The starting design is a nanobody set against a largely β-strand surface of a VCBS domain-containing protein from Achromobacter.

Target: ALAVGEKLVETFTVTTADGTSSTITVTIDGTNDDPKLSGKTDGAVAEDGATTATGKLDVTDVDASDKHTWTVSNDGKGQYGIFTVDQSGNWKFELDNASDKVQALKDGEKVTDTITVTVDDGNGGTATKTITVTITGTND

Starting binder: QVQLQESGGGLVQAGGSLRLSCAASGSIADITFTTWYRQAPGKQREWVATMNAGGTAMYASSVEGRFTLSRDNAKNTVYLQMNSLKPEDTAVYYCNLWDELNDYWGQGTQVTVSS

Computed backbone of the complex, before any changes:
């Protein structure tokens, strides 16, 4: 078993038909234990109802000393609103209700918006989750 | 626990500027999200801007480039700088702070932009 950062190196000499020798090196690296993400990955908003969705992702990491950094893809910009995440895994989606895309939704129409949240454990380990929010257009 | 008081609203001509303040009665260091909403007469409350604890700010498309959200933890105050105001910005503006456990809301401050 290899610890994180530990290497097993094997070297092989290969001789070609013309007598030339070459060296092949095989390196086997130990792995960092990647963190695991769980928690609320879905939400729902509506033009004429709740326009904010929130949730929390939880990180599990066997190395209790790891420091976790949370980021979102595309700077949090979705198609219909904005996702944010804090450094404890709390996330929020705010519907950009005045935008042309949201205002173009028909009564009862459902669309989705998504973002990828990444946690980095500072030791080369990462985990990701996709948050999906369903947006319902105006019902009249 | 935390009480919020908005100020800085008023009457301004189109093209003008206002700075809204949201003063908290206690520490805002543990606040996760800082958000401004607005509500015009007869319309649903709409999101204006949000800042996370790390200072990354995002804005509704209708205000992007004109409004700037900021926060001063030492003064327990959140600000919304509103430039290039339009009559469509007329609304009551509400400050919201969320600390993972609690929502805190102000009473709102009226902004009126005349044409």
């Amino acid at each position: 078993a290899l610890a994180v950062g530990e290497k097993l190196v094997e070297t092989f000499t290969v001789t070609t038909a013309d007598g030339t020798s070459s060296t092949i090196t095989v390196t086997i690296d130990g792995t960092n234990d990647d963190p695991k993400l769980s928690g609320k990955t879905d939400g729902a908003v509506a033009e004429d109802g709740a326009t904010t969705a929130t949730g929390k992702l939880d990180v599990t990491d066997v190395d209790a000393s790891d420091k976790h950094t949370w980021t979102v893809s595309n700077d949090g910009k979705g198609q219909y609103g904005i996702f944010t995440v804090d450094q404890s895994g709390n996330w929020k989606f705010e519907l950009d209700n005045a935008s042309d895309k949201v205002q173009a939704l028909k009564d009862g129409e459902k669309v989705t918006d998504t973002i990828t949240v990444t946690v980095d454990d500072g030791n080369g380990g990462t985990a990701t989750k996709t948050i999906t929010v369903t947006i319902t257009g105006t019902n009249d | 626990q935390v009480q919020l008081q908005e100020s800085g609203g008023g009457l301004v001509q189109a093209g003008g500027s206002l700075r809204l303040s949201c003063a908290a009665s206690g520490s805002i260091a543990d606040i996760t999200f800082t958000t401004w909403y607005r509500q015009a007469p007869g319309k649903q409350r709409e999101w204006v801007a949000t800042m996370n604890a790390g200072g990354t700010a995002m804005y509704a498309s209708s205000v992007e480039g004109r409004f700037t959200l900021s926060r001063d933890n030492a003064k327990n105050t959140v600000y919304l700088q509103m430039n290039s105001l339009k009559p469509e910005d007329t609304a009551v503006y509400y400050c919201n702070l969320w600390d993972e456990l609690n929502d805190y809301w102000g009473q709102g401050t009226q902004v009126t932009v005349s044409s």

All structures and outcomes here are computed predictions, untested by experiment. Residues are numbered sequentially along each chain, not by an antibody scheme.

In the binder's CDR1, T32 hydrogen-bonds to target D86, and F33 rests against target T84, N90, W91 and K92. CDR2's M58 meets target D75 and I82, while CDR3's W98 and E100 touch target N90. Framework residues Y37, Q44, W47 and S61 extend the interface. Each mutant is made from and compared with the parent, the best design so far.

Problem: Is binding to the target diminished in the M58S/E100Q mutant?

Solution: No, predicted binding is about the same, and the parent stays. Binder S58 keeps target I82 but loses D75, which binder T56 now touches. Binder Q100 hydrogen-bonds to target S88 and N90, so gains may offset losses.

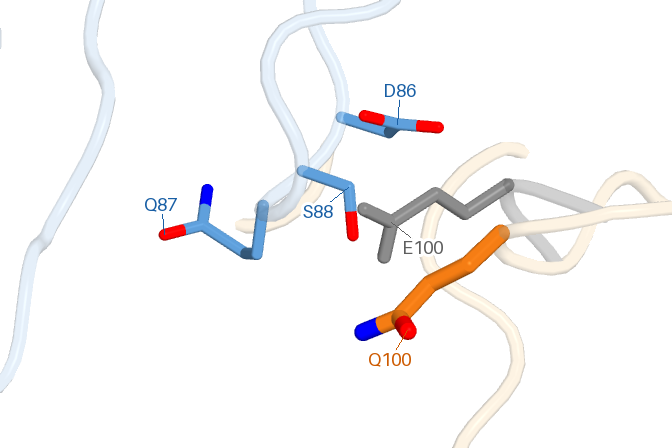
E100Q near target D86, Q87 and S88, with the old binder laid onto the new pose: old side chain gray, new orange, target residues blue. Only one of the repeated predictions is pictured each time, with dashes for its possible hydrogen bonds; the text counts only contacts that most of the models share.

Problem: Does T34S/N52D make the binder–target association less stable?

Solution: No, modelled stability is similar, so neither replacement is kept. Binder position 34 has no lasting target contact before or after, and position 52 gives up only a faint touch on target V85.

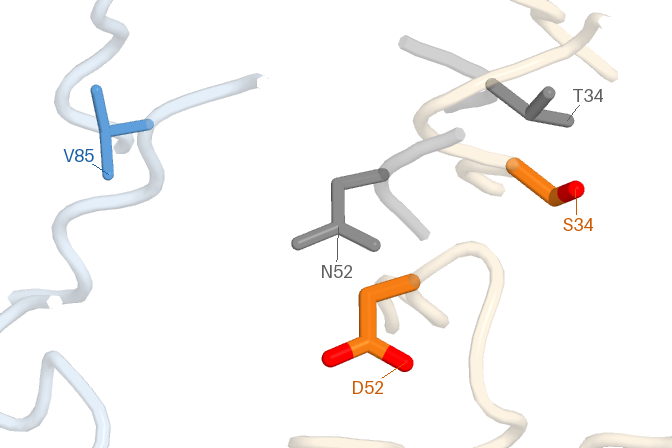
T34S and N52D, shown with target V85.

Problem: Would the binder bind better or worse after N52D alone?

Solution: Neither; binding is expected to be similar, and the parent stands. The faint contact with target V85 again disappears, apparently at little cost.

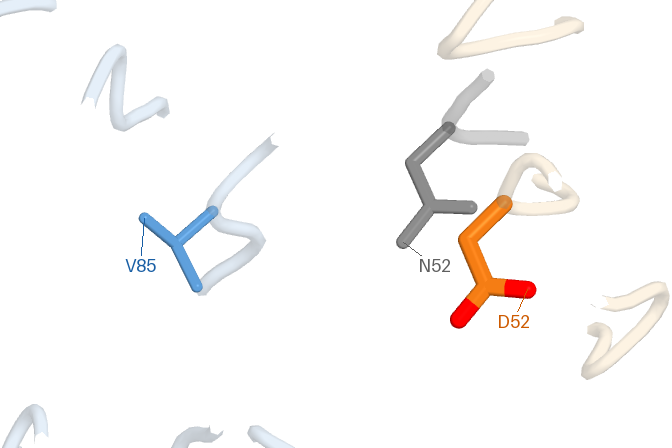
N52D, shown with target V85.

Problem: Is F33I/N52D likely to hurt the interaction with the target?

Solution: Yes, the predicted harm is large, and the mutant is discarded. It cannot be placed reliably on the target. Since N52D alone is neutral, F33I is the likely cause: isoleucine probably cannot cover the patch around target T84, N90, W91 and K92 as a flat ring does.

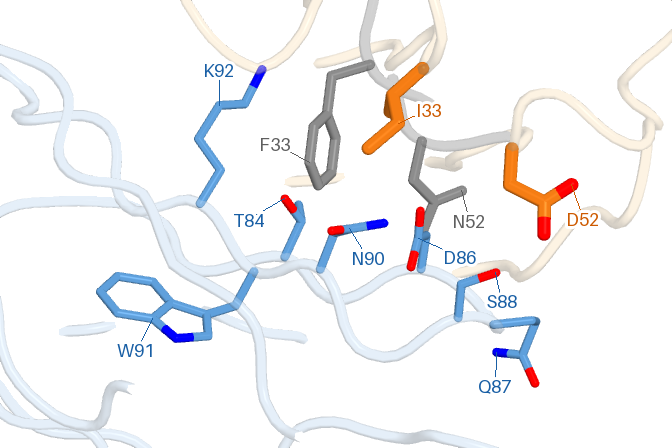
F33I and N52D, with target residues including T84, N90, W91 and K92.

Problem: Could M58R give the binder a tighter hold on the target?

Solution: Yes, a tighter hold is predicted, and this mutant becomes the parent. Arginine keeps methionine's contacts with target D75 and I82 and adds a hydrogen bond to the D75 backbone. Its long stem and positive tip plausibly suit a hydrophobic residue beside an acidic loop.

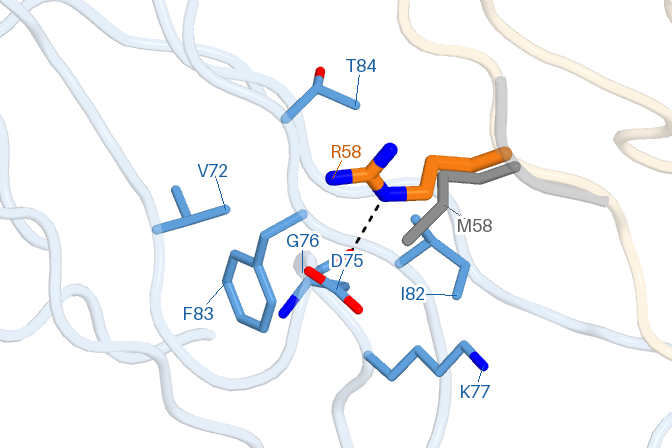
M58R among target residues including D75, K77 and I82.

Problem: If the parent acquires T32S/N102G, which direction would binding move?

Solution: Upward, by prediction, and both replacements carry forward. Binder T32 leans on target N90 in the parent, whereas S32 only grazes target D86 and N90. Binder position 102 has no persistent target contact either way. Binder Y37 regains its packing against target E94, but the contacts do not clearly explain the gain.

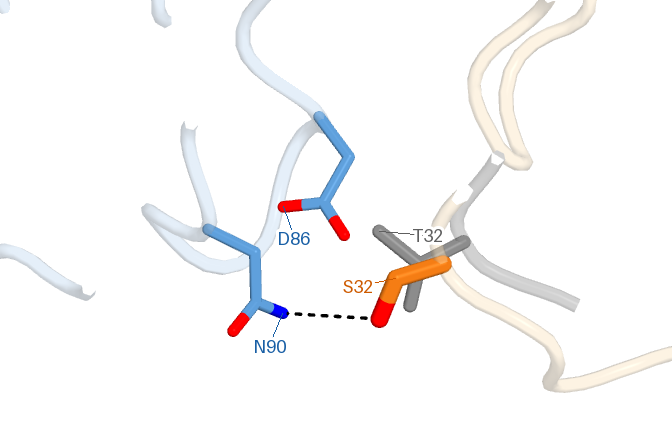
T32S beside target D86 and N90.

Problem: Is binding diminished in the S32T/W98E mutant?

Solution: Yes, predicted binding is greatly diminished, and the parent stays. No dependable complex emerges. Threonine at binder position 32 is tolerated earlier, so suspicion falls on W98E, which trades a large ring for a negative charge. Yet the parent's W98 only brushes target K92, leaving the size of the loss unexplained.

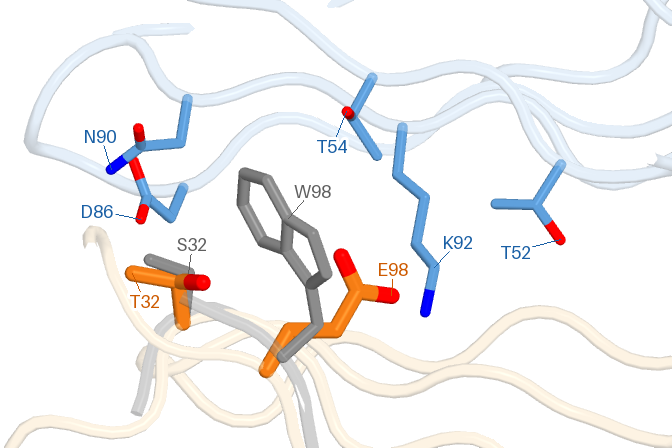
S32T and W98E laid onto the parent's pose, with target T54, D86, N90 and K92.

Problem: Does R58Y/W98E make the association less stable?

Solution: Yes, it is computed to be far less stable, so neither replacement is kept. The binder's placement is uncertain. Tyrosine may forfeit arginine's bond to target D75, and W98E again accompanies a large loss, but neither is tested alone.

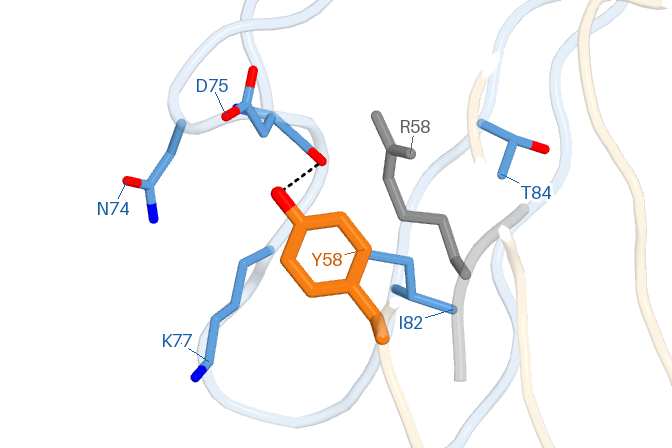
R58Y near target D75, I82 and T84.

Problem: Would the binder bind better or worse after N52D/A53S?

Solution: Far better, according to the prediction, making this the new parent. Binder position 52 exchanges a hydrogen bond to the backbone of target V85 for a light touch, while S53 just reaches target D86 and Q87, where alanine has no regular contact. These small shifts do not explain so large a gain. N52D is neutral in an earlier parent, so A53S or the combination may be responsible.

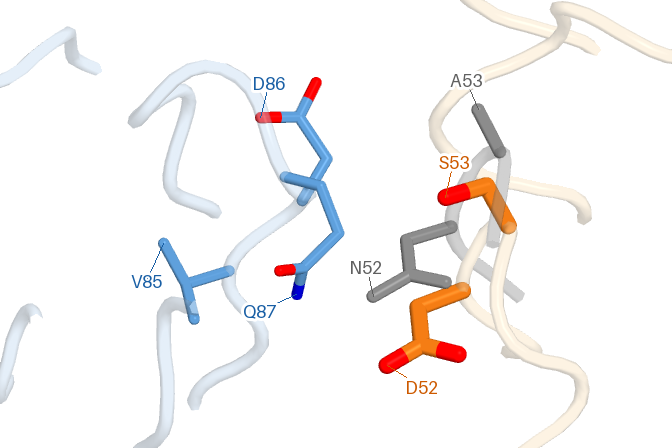
N52D and A53S beside target V85, D86 and Q87.

Problem: Is S32D likely to hurt the interaction?

Solution: Yes, it is expected to hurt badly, and serine stays. In this parent, binder S32 hydrogen-bonds to target D86. Aspartate still touches D86 but replaces that bond with neighbouring negative charges, which probably repel.

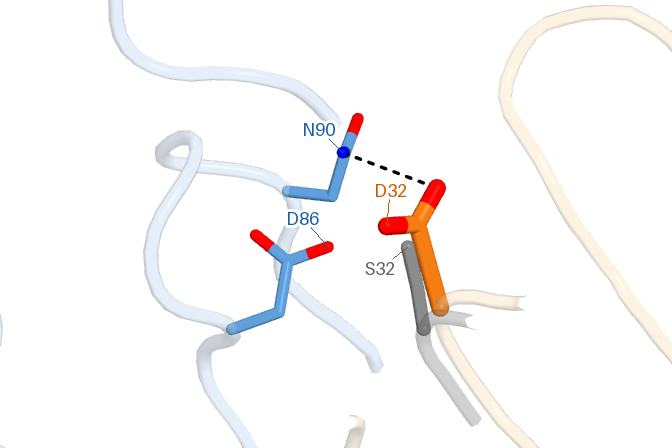
S32D beside target D86 and N90.

Problem: Could F33T/R58K give the binder a tighter hold?

Solution: No, the modelled hold is much looser, and the parent remains. No trustworthy arrangement is found. Threonine is probably too small to replace binder F33's broad contact, and lysine may not reproduce arginine's bond to target D75. Their shares of the loss cannot be separated.

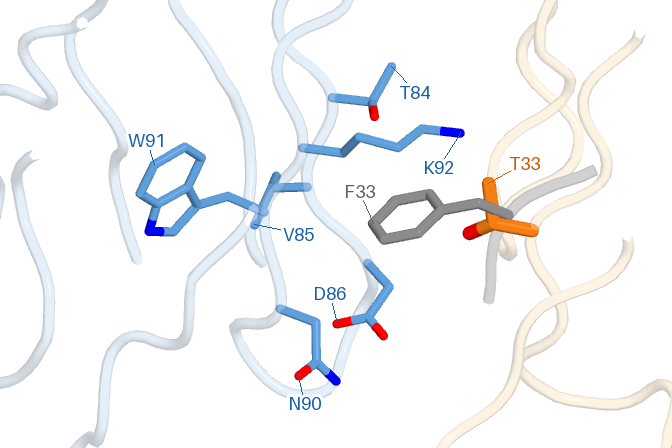
F33T laid onto the parent's pose, with target T84, V85, D86, N90, W91 and K92.

Problem: If the parent acquires T50G/E100Y, which way would binding move?

Solution: Steeply downward, by prediction, so the mutant is dropped. Its position on the target is unresolved. The parent's E100 forms a salt bridge with target K56 and a hydrogen bond to target N90, and tyrosine lacks the charge for that bridge. Binder T50 only skims target T84, K92 and E94, though glycine there could also contribute.

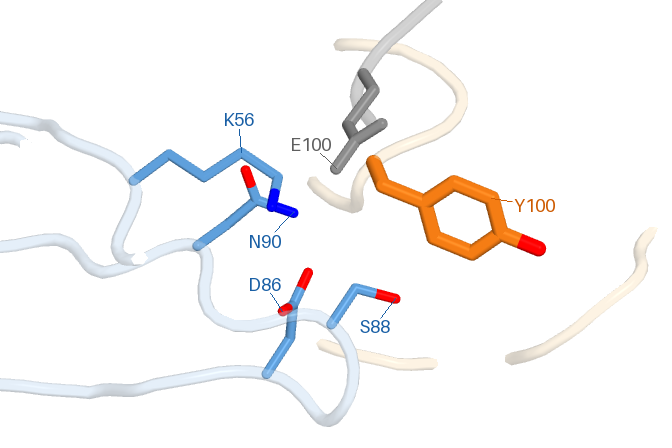
E100Y near target K56, S88 and N90.

Problem: Is binding diminished in the R58Y/W98M mutant?

Solution: Yes, computed binding is sharply diminished, and the parent stands. Binder Y58 lies against target I82 and T84 without the bond to D75. Binder M98 leaves target N90 and scarcely reaches K92, while binder E100 loses target K56 and N90. The damage seems to spread beyond the replaced residues.

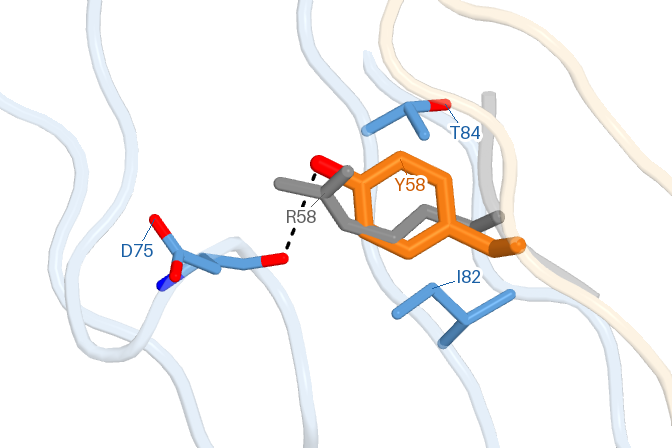
R58Y with target D75, I82 and T84.

Problem: Does T50W/E100D make the association less stable?

Solution: Yes, predicted stability falls a long way, and neither replacement is kept. There is no reliable complex to inspect. The shorter aspartate may not reach target K56, and tryptophan may crowd target T84, K92 and E94; either could account for the loss.

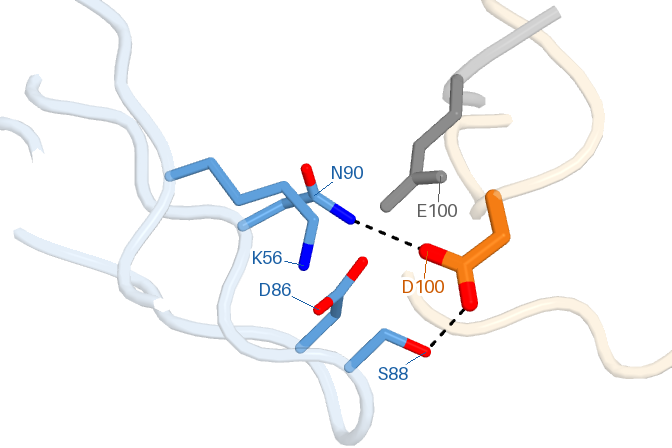
E100D near target K56, S88 and N90.

Problem: Would the binder bind better or worse after D52T?

Solution: Far worse, the prediction says, so aspartate stays. The new threonine sits against target T84 instead of grazing V85, and binder F33 also loses target V85. Binder S32 and E100 gain contacts, however, so the cause is unclear.

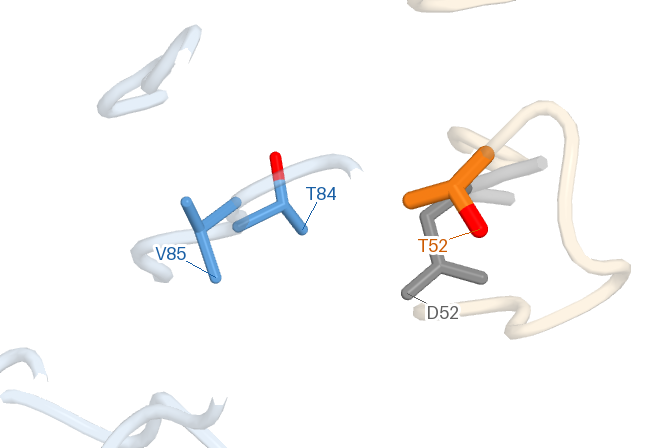
D52T beside target T84 and V85.

The best design overall carries T32S/N52D/A53S/M58R/N102G. It is predicted to bind far better than the start, with a confidently modelled interface.

Final binder: QVQLQESGGGLVQAGGSLRLSCAASGSIADISFTTWYRQAPGKQREWVATMDSGGTARYASSVEGRFTLSRDNAKNTVYLQMNSLKPEDTAVYYCNLWDELGDYWGQGTQVTVSS

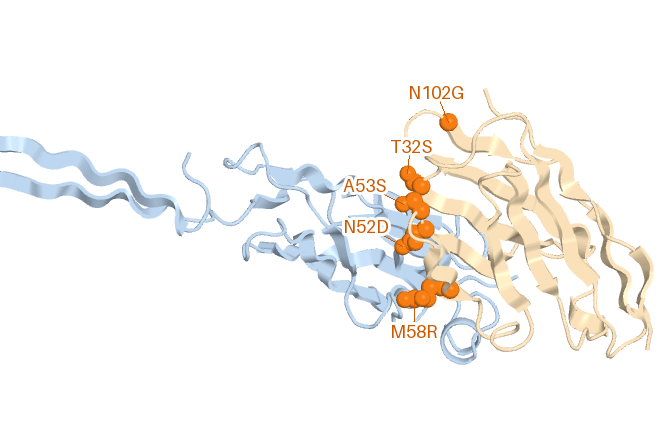
The final complex, with the target pale blue, the binder pale orange and side chains that differ from the start as orange spheres.

Against this target, the predictions favor an aromatic F33 spread across target T84–D86 and N90–K92, with polar contacts around it. On the binder, these are a small hydroxyl residue at 32 for target D86, arginine at 58 for target I82 and the D75 backbone, and glutamate at 100 for target K56 and N90, although glutamine is tolerated there in an early mutant. They also favor binder D52 with S53, W98 near target N90, and G102 alongside S32, for less evident reasons. Binder T35, Y37, Q44, W47 and S61, never varied, complete the interface against target D48, I82, K92, E94 and D96.

The predictions argue most directly against a negative charge at binder position 32 and threonine at 52, and strongly against shrinking F33. On the weaker evidence of paired replacements, they also discourage giving up W98, exchanging R58 for tyrosine or lysine, and placing glycine or tryptophan at 50 or tyrosine or aspartate at 100.